Researcher: An aspartate on a helix of the bacterial UPF0234 protein Epro_0717 faces a 67-residue minibinder, and I have both sequences.

The target is MADKFSFDIVSEVDMMEVENAVNQSQKELANRFDFKGSKASLELNKNDKKITLVADDDFKMKALKDILEGRFAKRGISLKSLDYKSQEKAFEGYIRQVAEIISGLPSEKAKELAKIIRDSKIKVQTQIDGAKVKVISPKKDDLQQVIAYLKQVSFSLPLQFTNYR

The starting binder is GLSPEEAEEEAFAVRILSVVLEDLDLDSLSEEEMARLYERLAELFERRGISPEKMERFVRKYLRRRQ

Structure prediction before any mutation:
């Protein structure tokens, strides 16, 4: 019998819930008095996992982000998964800002996570496998220690622990 | 007496809590669902510089008024 145990660390976002949150954000925007007459908008591109925000000025952009982030929170989507890029000028004095939705661990974040686990000094093996990190040990107690450790560490993406074997 | 900063924080909290908690039956949520809701609210309030302790006070105040 193999004496190795493992689990996966992932950072997954449900794009159906994202779509629902954006739809609710668009509905709220359409009914907001402070946006009456505004060409402000929120648009989701599901294939690219990007939300494009357009607002009249920086004040309206902050309000638009509050709408979006409130609907994310209502749907249970972690805001850590939103990566706002630099604001850009749009036509007629409007501003545009893209938020990327991070689903799956990017290579750099997977490496960072592996380093955090290595720095814990807990005797485990890590394998970066596409968009996830597998943690392997002959002792289940070591795996539980890693999970407890990671729950105490502030990481830039939401983490889920799954695929226990 | 609230300071202008405190008044702005309360207005933000009321608006956000009305959106997030609208139509939720908090008594029906599992322990895991409640913990996740708390985490999402804490993330949102933290982005506005509002500590978890202050957020909890806003939540209690909102729920009391909702009755």
């Amino acid at each position: 019998m193999a004496d190795k145990f493992s689990f996966d660390i992932v950072s997954e976002v449900d794009m159906m819930e994202v779509e629902n949150a954006v739809n609710q954000s668009q509905k709220e925007l359409a009914n907001r008095f402070d946006f009456k007459g505004s060409k402000a908008s929120l648009e989701l591109n599901k294939n690219d996992k990007k939300i494009t925000l357009v607002a009249d000025d920086d004040f309206k952009m902050k309000a638009l982000k509050d709408i979006l982030e409130g609907r994310f929170a209502k749907r249970g989507i972690s805001l850590k998964s939103l990566d706002y890029k630099s604001q850009e000028k749009a036509f007629e004095g409007y501003i545009r800002q893209v938020a990327e939705i991070i689903s799956g661990l990017p290579s750099e974040k997977a490496k960072e996570l592996a380093k955090i686990i290595r720095d814990s000094k807990i005797k485990v093996q890590t394998q970066i496998d596409g968009a996830k990190v597998k943690v392997i040990s002959p002792k289940k107690d070591d795996l539980q220690q890693v999970i407890a450790y990671l729950k105490q560490v502030s990481f830039s993406l939401p983490l889920q622990f799954t695929n226990y074997r | 007496g609230l300071s202008p900063e405190e008044a702005e924080e309360e207005a933000f909290a009321v608006r956000i809590l009305s959106v997030v908690l609208e139509d939720l039956d908090l008594d029906s949520l599992s322990e895991e669902e409640m913990a996740r809701l708390y985490e999402r609210l804490a993330e949102l309030f933290e982005r506005r510089g509002i500590s978890p302790e202050k957020m909890e006070r806003f939540v209690r105040k909102y729920l009391r008024r909702r009755q």

How do they meet?

Modeller: Everything I describe, structures and outcomes alike, is a computed view of the interface, with no lab measurement behind it. That aspartate, the target's Asp66, forms salt bridges with the binder's Arg15 and Arg48. The binder's first helix lies along the target's Gly70, Arg71 and Lys74, while its second reaches Glu69, Ala73 and the stretch from Gly76 to Leu79.

Researcher: Is the E5R/F12Y variant a stronger binder?

Modeller: Yes, it is predicted to be stronger, and it becomes the running best. In the binder's first helix, position 5 makes no lasting contact either way, and Tyr12 rests on the target's Asp66 as phenylalanine did. The binder's Glu43 and Leu44 gain packing against Leu79 and Ala73 respectively, while Arg15 loses its bridge to Asp66. A hydroxyl may suit the acidic neighbour, but neither swap can be credited alone.

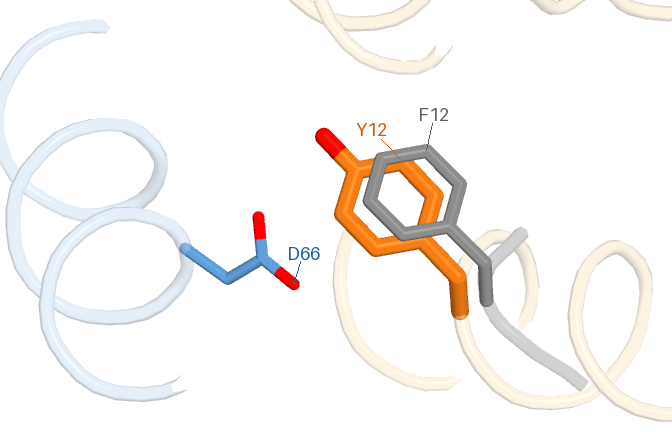
F12Y is shown beside Asp66, with the old side chain gray, the new one orange and the target's residues blue. Here and below, any dashes link polar atoms that lie close in one sampled model; only those that persist from model to model count as bonds in the text.

Researcher: Is L17F/R40Q an improvement over the running best?

Modeller: No, the prediction is a large step backward, with no dependable binding arrangement. The binder's Leu17 has no regular target contact, but Arg40, in its second helix, lies across the target's Ala73, Gly76 and Ser78. Glutamine may be too short to cover that patch.

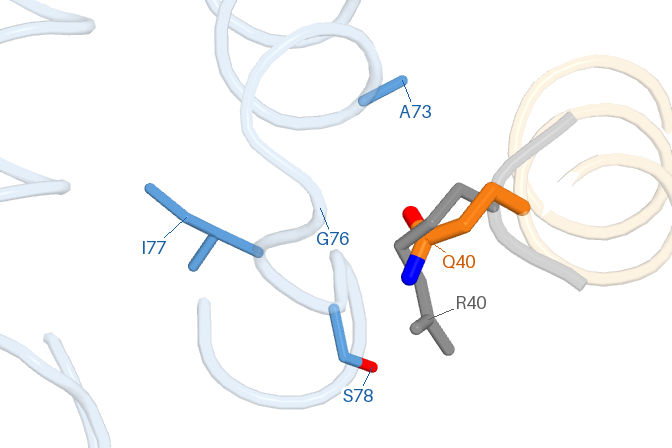
R40Q is shown with the target's Ala73, Gly76, Ile77 and Ser78.

Researcher: Does L21F/R65E reduce affinity for the target?

Modeller: Yes, predicted affinity falls sharply. Neither binder position, 21 in the first helix or 65 in the third, engages the target before or after. The packing recently gained by Glu43 and Leu44 disappears, but the contacts don't explain so large a drop.

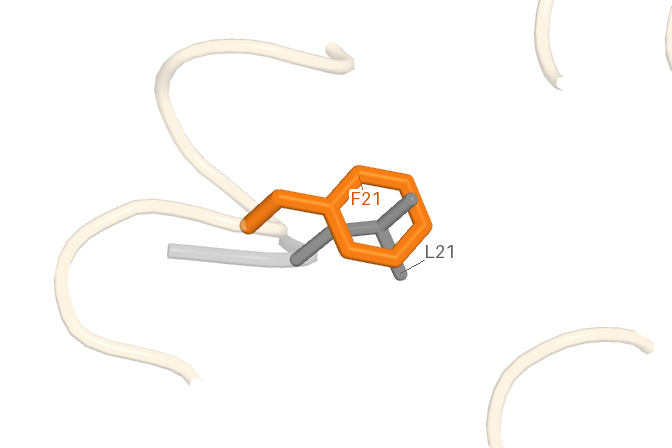
L21F is shown with no target residue near enough to draw.

Researcher: Is R40Q/R65E a poorer binder than the running best?

Modeller: Yes, far poorer in the model. The binder's Gln40 only grazes the target's Ala73 and Gly76 and no longer reaches Ser78, although Glu43 gains a hydrogen bond to the backbone of Lys80. Lost coverage is a plausible cause, but Glu65, still clear of the target, may contribute.

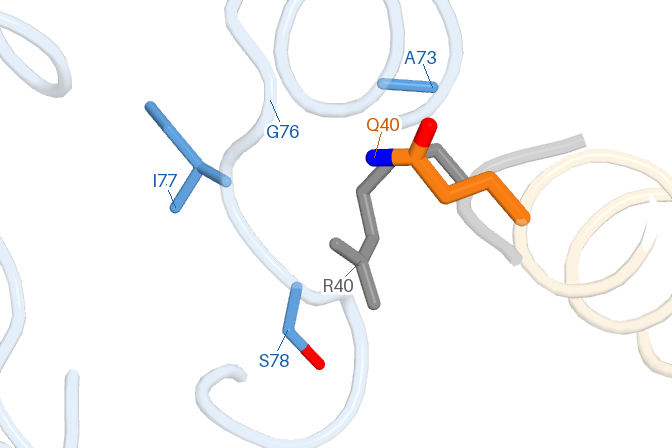
R40Q is shown near the target's Ala73, Gly76, Ile77 and Ser78.

Researcher: Does V19W/E43I bind more strongly?

Modeller: No, it is expected to be much weaker, and it finds no reliable placement. The binder's Val19 sits against the target's Arg71 and makes a backbone hydrogen bond with Lys74, an arrangement tryptophan may crowd. Glu43, in the binder's second helix, hydrogen-bonds to Ser78 and the backbone of Leu79, which an isoleucine side chain cannot do.

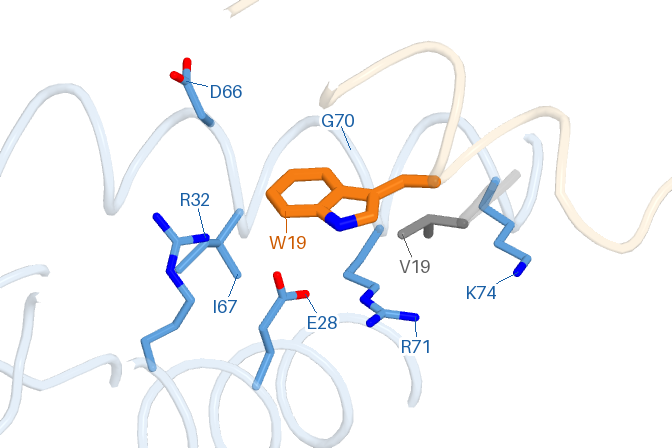
V19W is shown among target residues including Ile67, Gly70, Arg71 and Lys74.

Researcher: Does Y12R/R47Y improve on the running best?

Modeller: No, it is a major predicted setback, with the docking left uncertain. The swaps remove the binder's ring beside Asp66 and its Arg47, in the second helix. That arginine pairs with the target's Glu69, lies against Leu79 and hydrogen-bonds to that leucine's backbone. Tyrosine offers bulk but no positive charge.

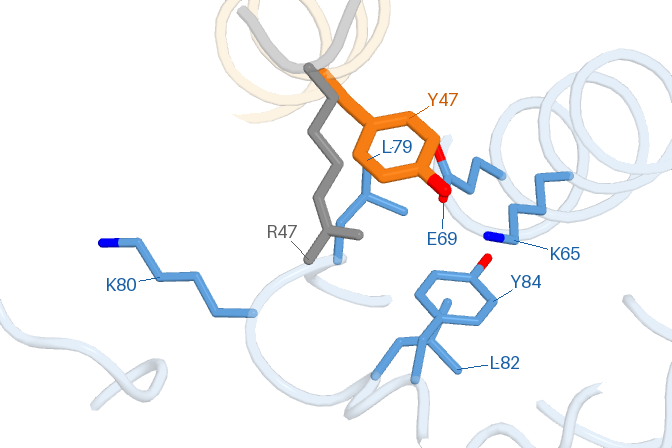
R47Y is laid onto the earlier design's pose, near the target's Glu69, Leu79, Lys80 and Tyr84.

Researcher: Does V20F/R47E lower affinity?

Modeller: Yes, computed affinity drops steeply, and no trustworthy complex emerges. The binder's Val20 only brushes the target's Gly70, Ala73 and Lys74, but phenylalanine may be too large there. Glu47 would also face the target's Glu69 with a like charge, probably turning attraction into repulsion.

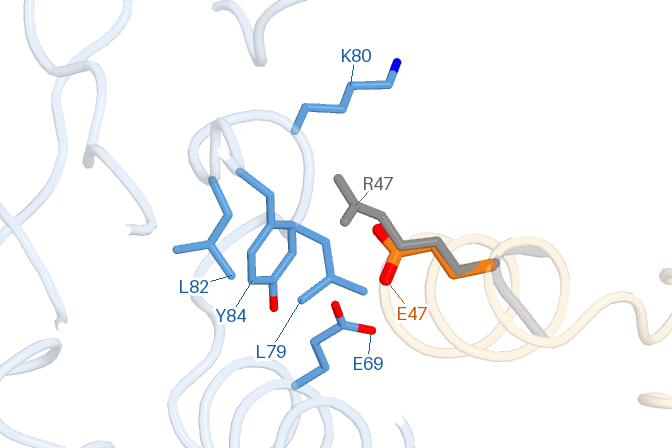
R47E is laid onto the earlier design's pose, near the target's Glu69, Leu79, Lys80 and Tyr84.

Researcher: Is V19L/E43D poorer than the running best?

Modeller: Yes, it is predicted to be much poorer, with no settled position on the target. Both binder swaps look conservative, yet leucine changes the shape presented to Arg71, and aspartate holds its charge one carbon short of glutamate's. It may fail to reach Ser78 and Leu79.

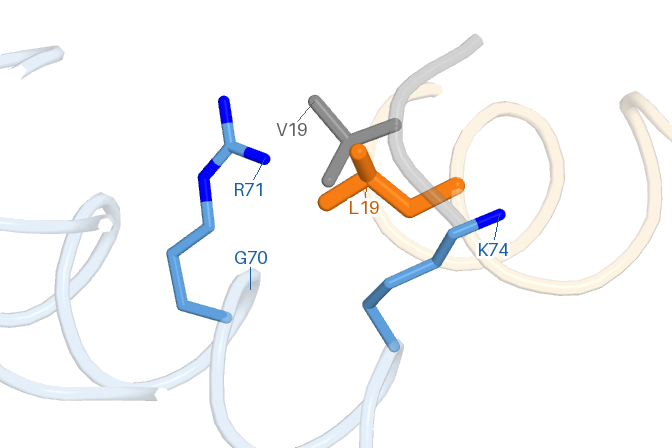
V19L is shown with the target's Gly70, Arg71 and Lys74.

Researcher: Is V19T/R47I a stronger binder?

Modeller: No, it is modelled as far weaker, and its placement is unreliable. Threonine keeps roughly the shape of the binder's Val19 but puts a hydroxyl into the contact with Arg71. Isoleucine at 47 can supply neither the bridge to Glu69 nor the side-chain hydrogen bond to Leu79. Either could be responsible.

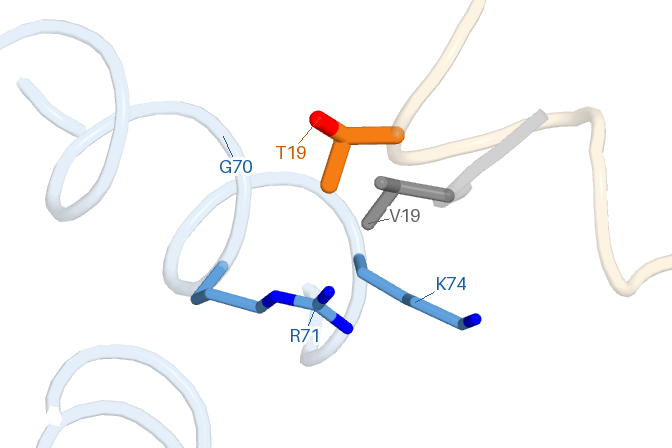
V19T is shown beside the target's Gly70, Arg71 and Lys74.

Researcher: Is R15K/E43D an improvement?

Modeller: No, it is a predicted step backward. In the running best, the binder's Arg15 pairs with the target's Glu28 and hydrogen-bonds to the backbone of Asp66. Lys15 loses both, yet stays near the positive Arg32. Asp43 gives up glutamate's hydrogen bonds and only skims Leu79 and Lys80. The binder's Arg47 also loses Glu69, and Arg40 trades contact with Ser78 for a bond to the backbone of Ala73. Keeping the charge apparently isn't enough when reach and shape change.

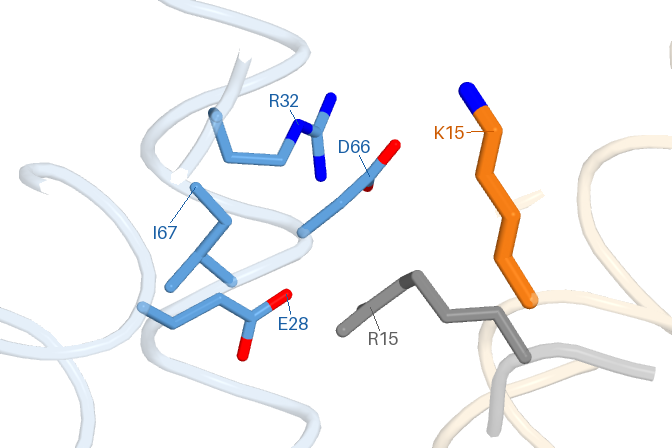
R15K is shown with the target's Glu28, Arg32, Asp66 and Ile67.

Researcher: Does V20T/R40Q reduce affinity?

Modeller: Yes, predicted affinity is greatly reduced. The binder's Thr20 touches the target as lightly as valine. Its Gln40 and Arg36 hydrogen-bond to the backbone of Gly76, but arginine's broad coverage at 40 is gone, and Glu43 no longer rests on Ser78. R40Q has now fared badly with three different partners, which suggests that the long side chain matters.

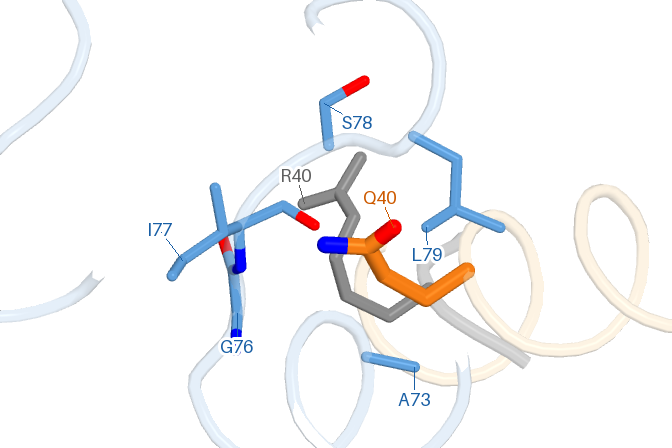
R40Q is shown with the target's Ala73 and the stretch from Gly76 to Leu79.

Researcher: Is E43N/R47H a poorer binder?

Modeller: Yes, far poorer by prediction, with no convincing docked arrangement. Both new binder residues can form hydrogen bonds, but they are shorter and largely uncharged. They probably cannot reproduce the links from Glu43 and Arg47 to the target's Ser78, Leu79 and Glu69.

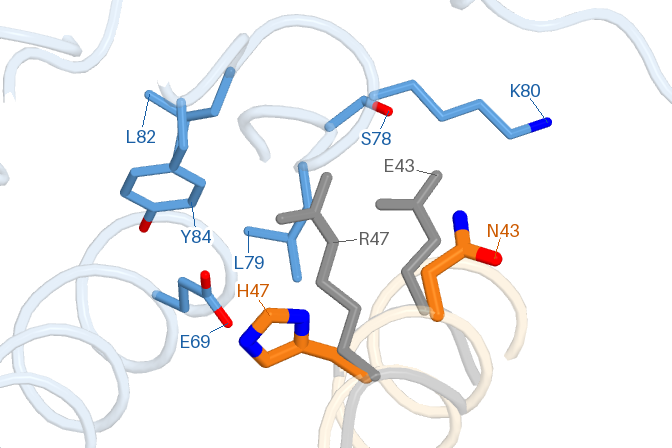
E43N/R47H is laid onto the earlier design's pose, near the target's Glu69, Ser78, Leu79 and Lys80.

Researcher: Does A13G/I16Q make a stronger binder?

Modeller: Yes, it is predicted to be much stronger, and it becomes the running best. In the binder's first helix, Ile16 only grazes the target's Asp66 and Gly70, whereas Gln16 hydrogen-bonds to the backbone of Asp66. The binder's Arg15 now also leans on Ile67, and Arg48 on Lys62 despite their like charges. An amide finding a backbone partner is a plausible reason for the gain. Position 13 stays off the target, though an indirect effect of glycine can't be excluded.

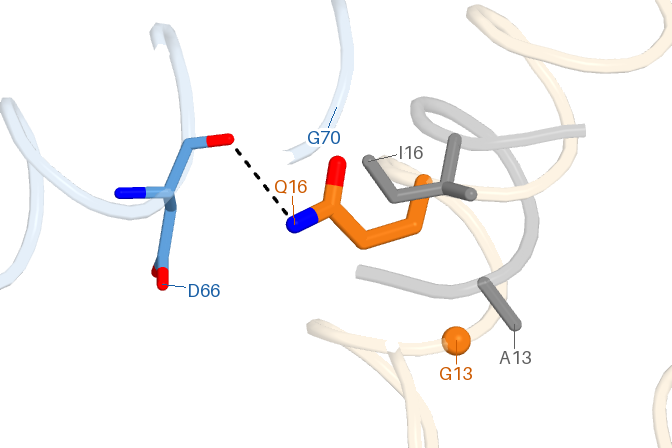
A13G/I16Q is shown with the target's Asp66 and Gly70.

Researcher: Is R15W/V19Y an improvement over this running best?

Modeller: No, the model puts it far behind and cannot place it reliably. Tryptophan at binder position 15 cannot form the salt bridge to Glu28. Val19 now nestles against the target's Gly70, Arg71 and Lys74, where a tyrosine ring may not fit.

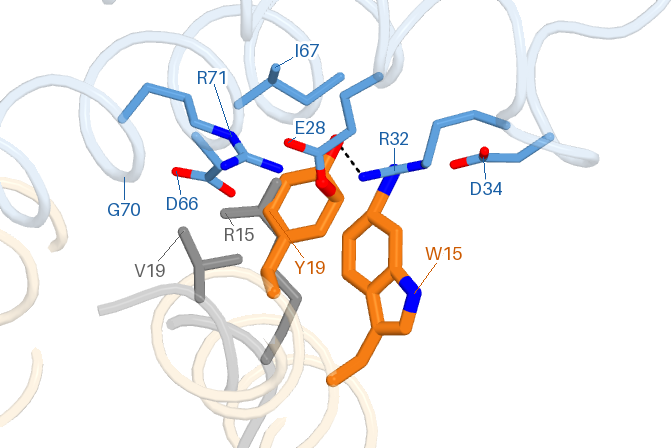
R15W/V19Y is shown among target residues including Glu28, Arg32, Asp66, Gly70 and Arg71.

Researcher: Does Q16R/L44M reduce affinity?

Modeller: Yes, expected affinity falls heavily, and the binding geometry becomes uncertain. Arginine at binder position 16 might seem suited to Asp66, but glutamine's bond is to the backbone, and a longer side chain may overshoot. Leu44, in the binder's second helix, sits against Glu69, Gly70 and Leu79, where flexible methionine may fit less snugly.

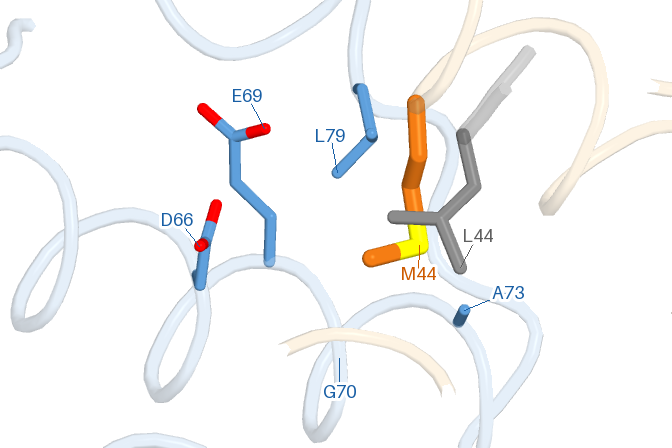
L44M is shown with the target's Asp66, Glu69, Gly70, Ala73 and Leu79.

Researcher: Is L44W/R47E poorer than the running best?

Modeller: Yes, it is computed to be much poorer, with no credible fit. Tryptophan probably overfills the space the binder's Leu44 occupies beside Gly70 and Leu79, while Glu47 again sets a negative charge near the target's Glu69.

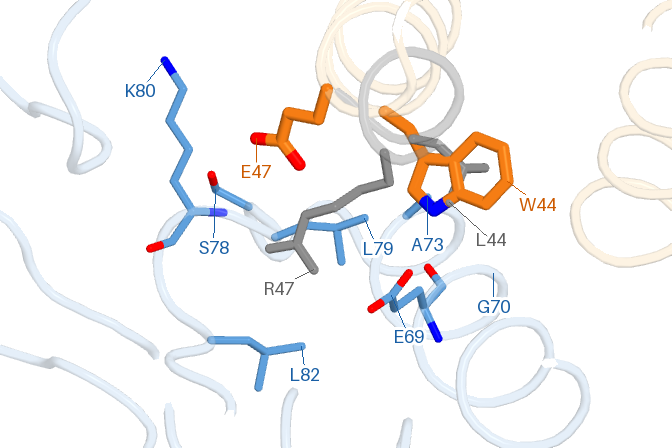
L44W/R47E is shown near the target's Glu69, Gly70, Ala73 and Leu79.

Researcher: Which design comes out best overall?

Modeller: The one carrying E5R/F12Y/A13G/I16Q. It is predicted to bind far better than the start, and its modelled interface is a confident one.

Its sequence is GLSPREAEEEAYGVRQLSVVLEDLDLDSLSEEEMARLYERLAELFERRGISPEKMERFVRKYLRRRQ

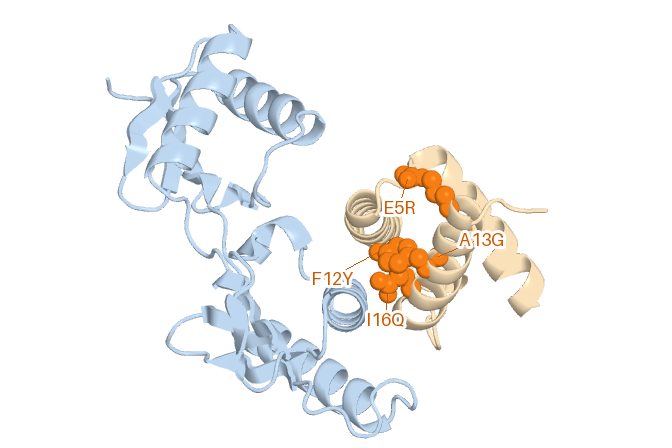
The final complex shows the target in pale blue, the binder in pale orange and the side chains that differ from the start as orange spheres.

Researcher: What does this target want from a binder?

Modeller: The predictions favor polar side chains that reach its backbone and acidic groups, alongside compact hydrophobic ones against its helix. On the binder's first helix, that means tyrosine at 12 and glutamine at 16 around Asp66, arginine at 15 reaching Glu28, and valines at 19 and 20 near Lys74, which also takes a backbone hydrogen bond from Glu22. On the second, it means arginine at 40 across Ala73 to Ser78, glutamate at 43 for Ser78 and Leu79, leucine at 44, and arginines at 47 and 48 for Glu69 and Asp66.

They disfavor shortening 15, 40 or 43, removing the positive charge at 47, and putting large rings at 19, 20 or 44. Even conservative swaps, and some away from the interface, appear in designs that fare badly. Since every swap comes in a pair, each single-position preference remains an inference.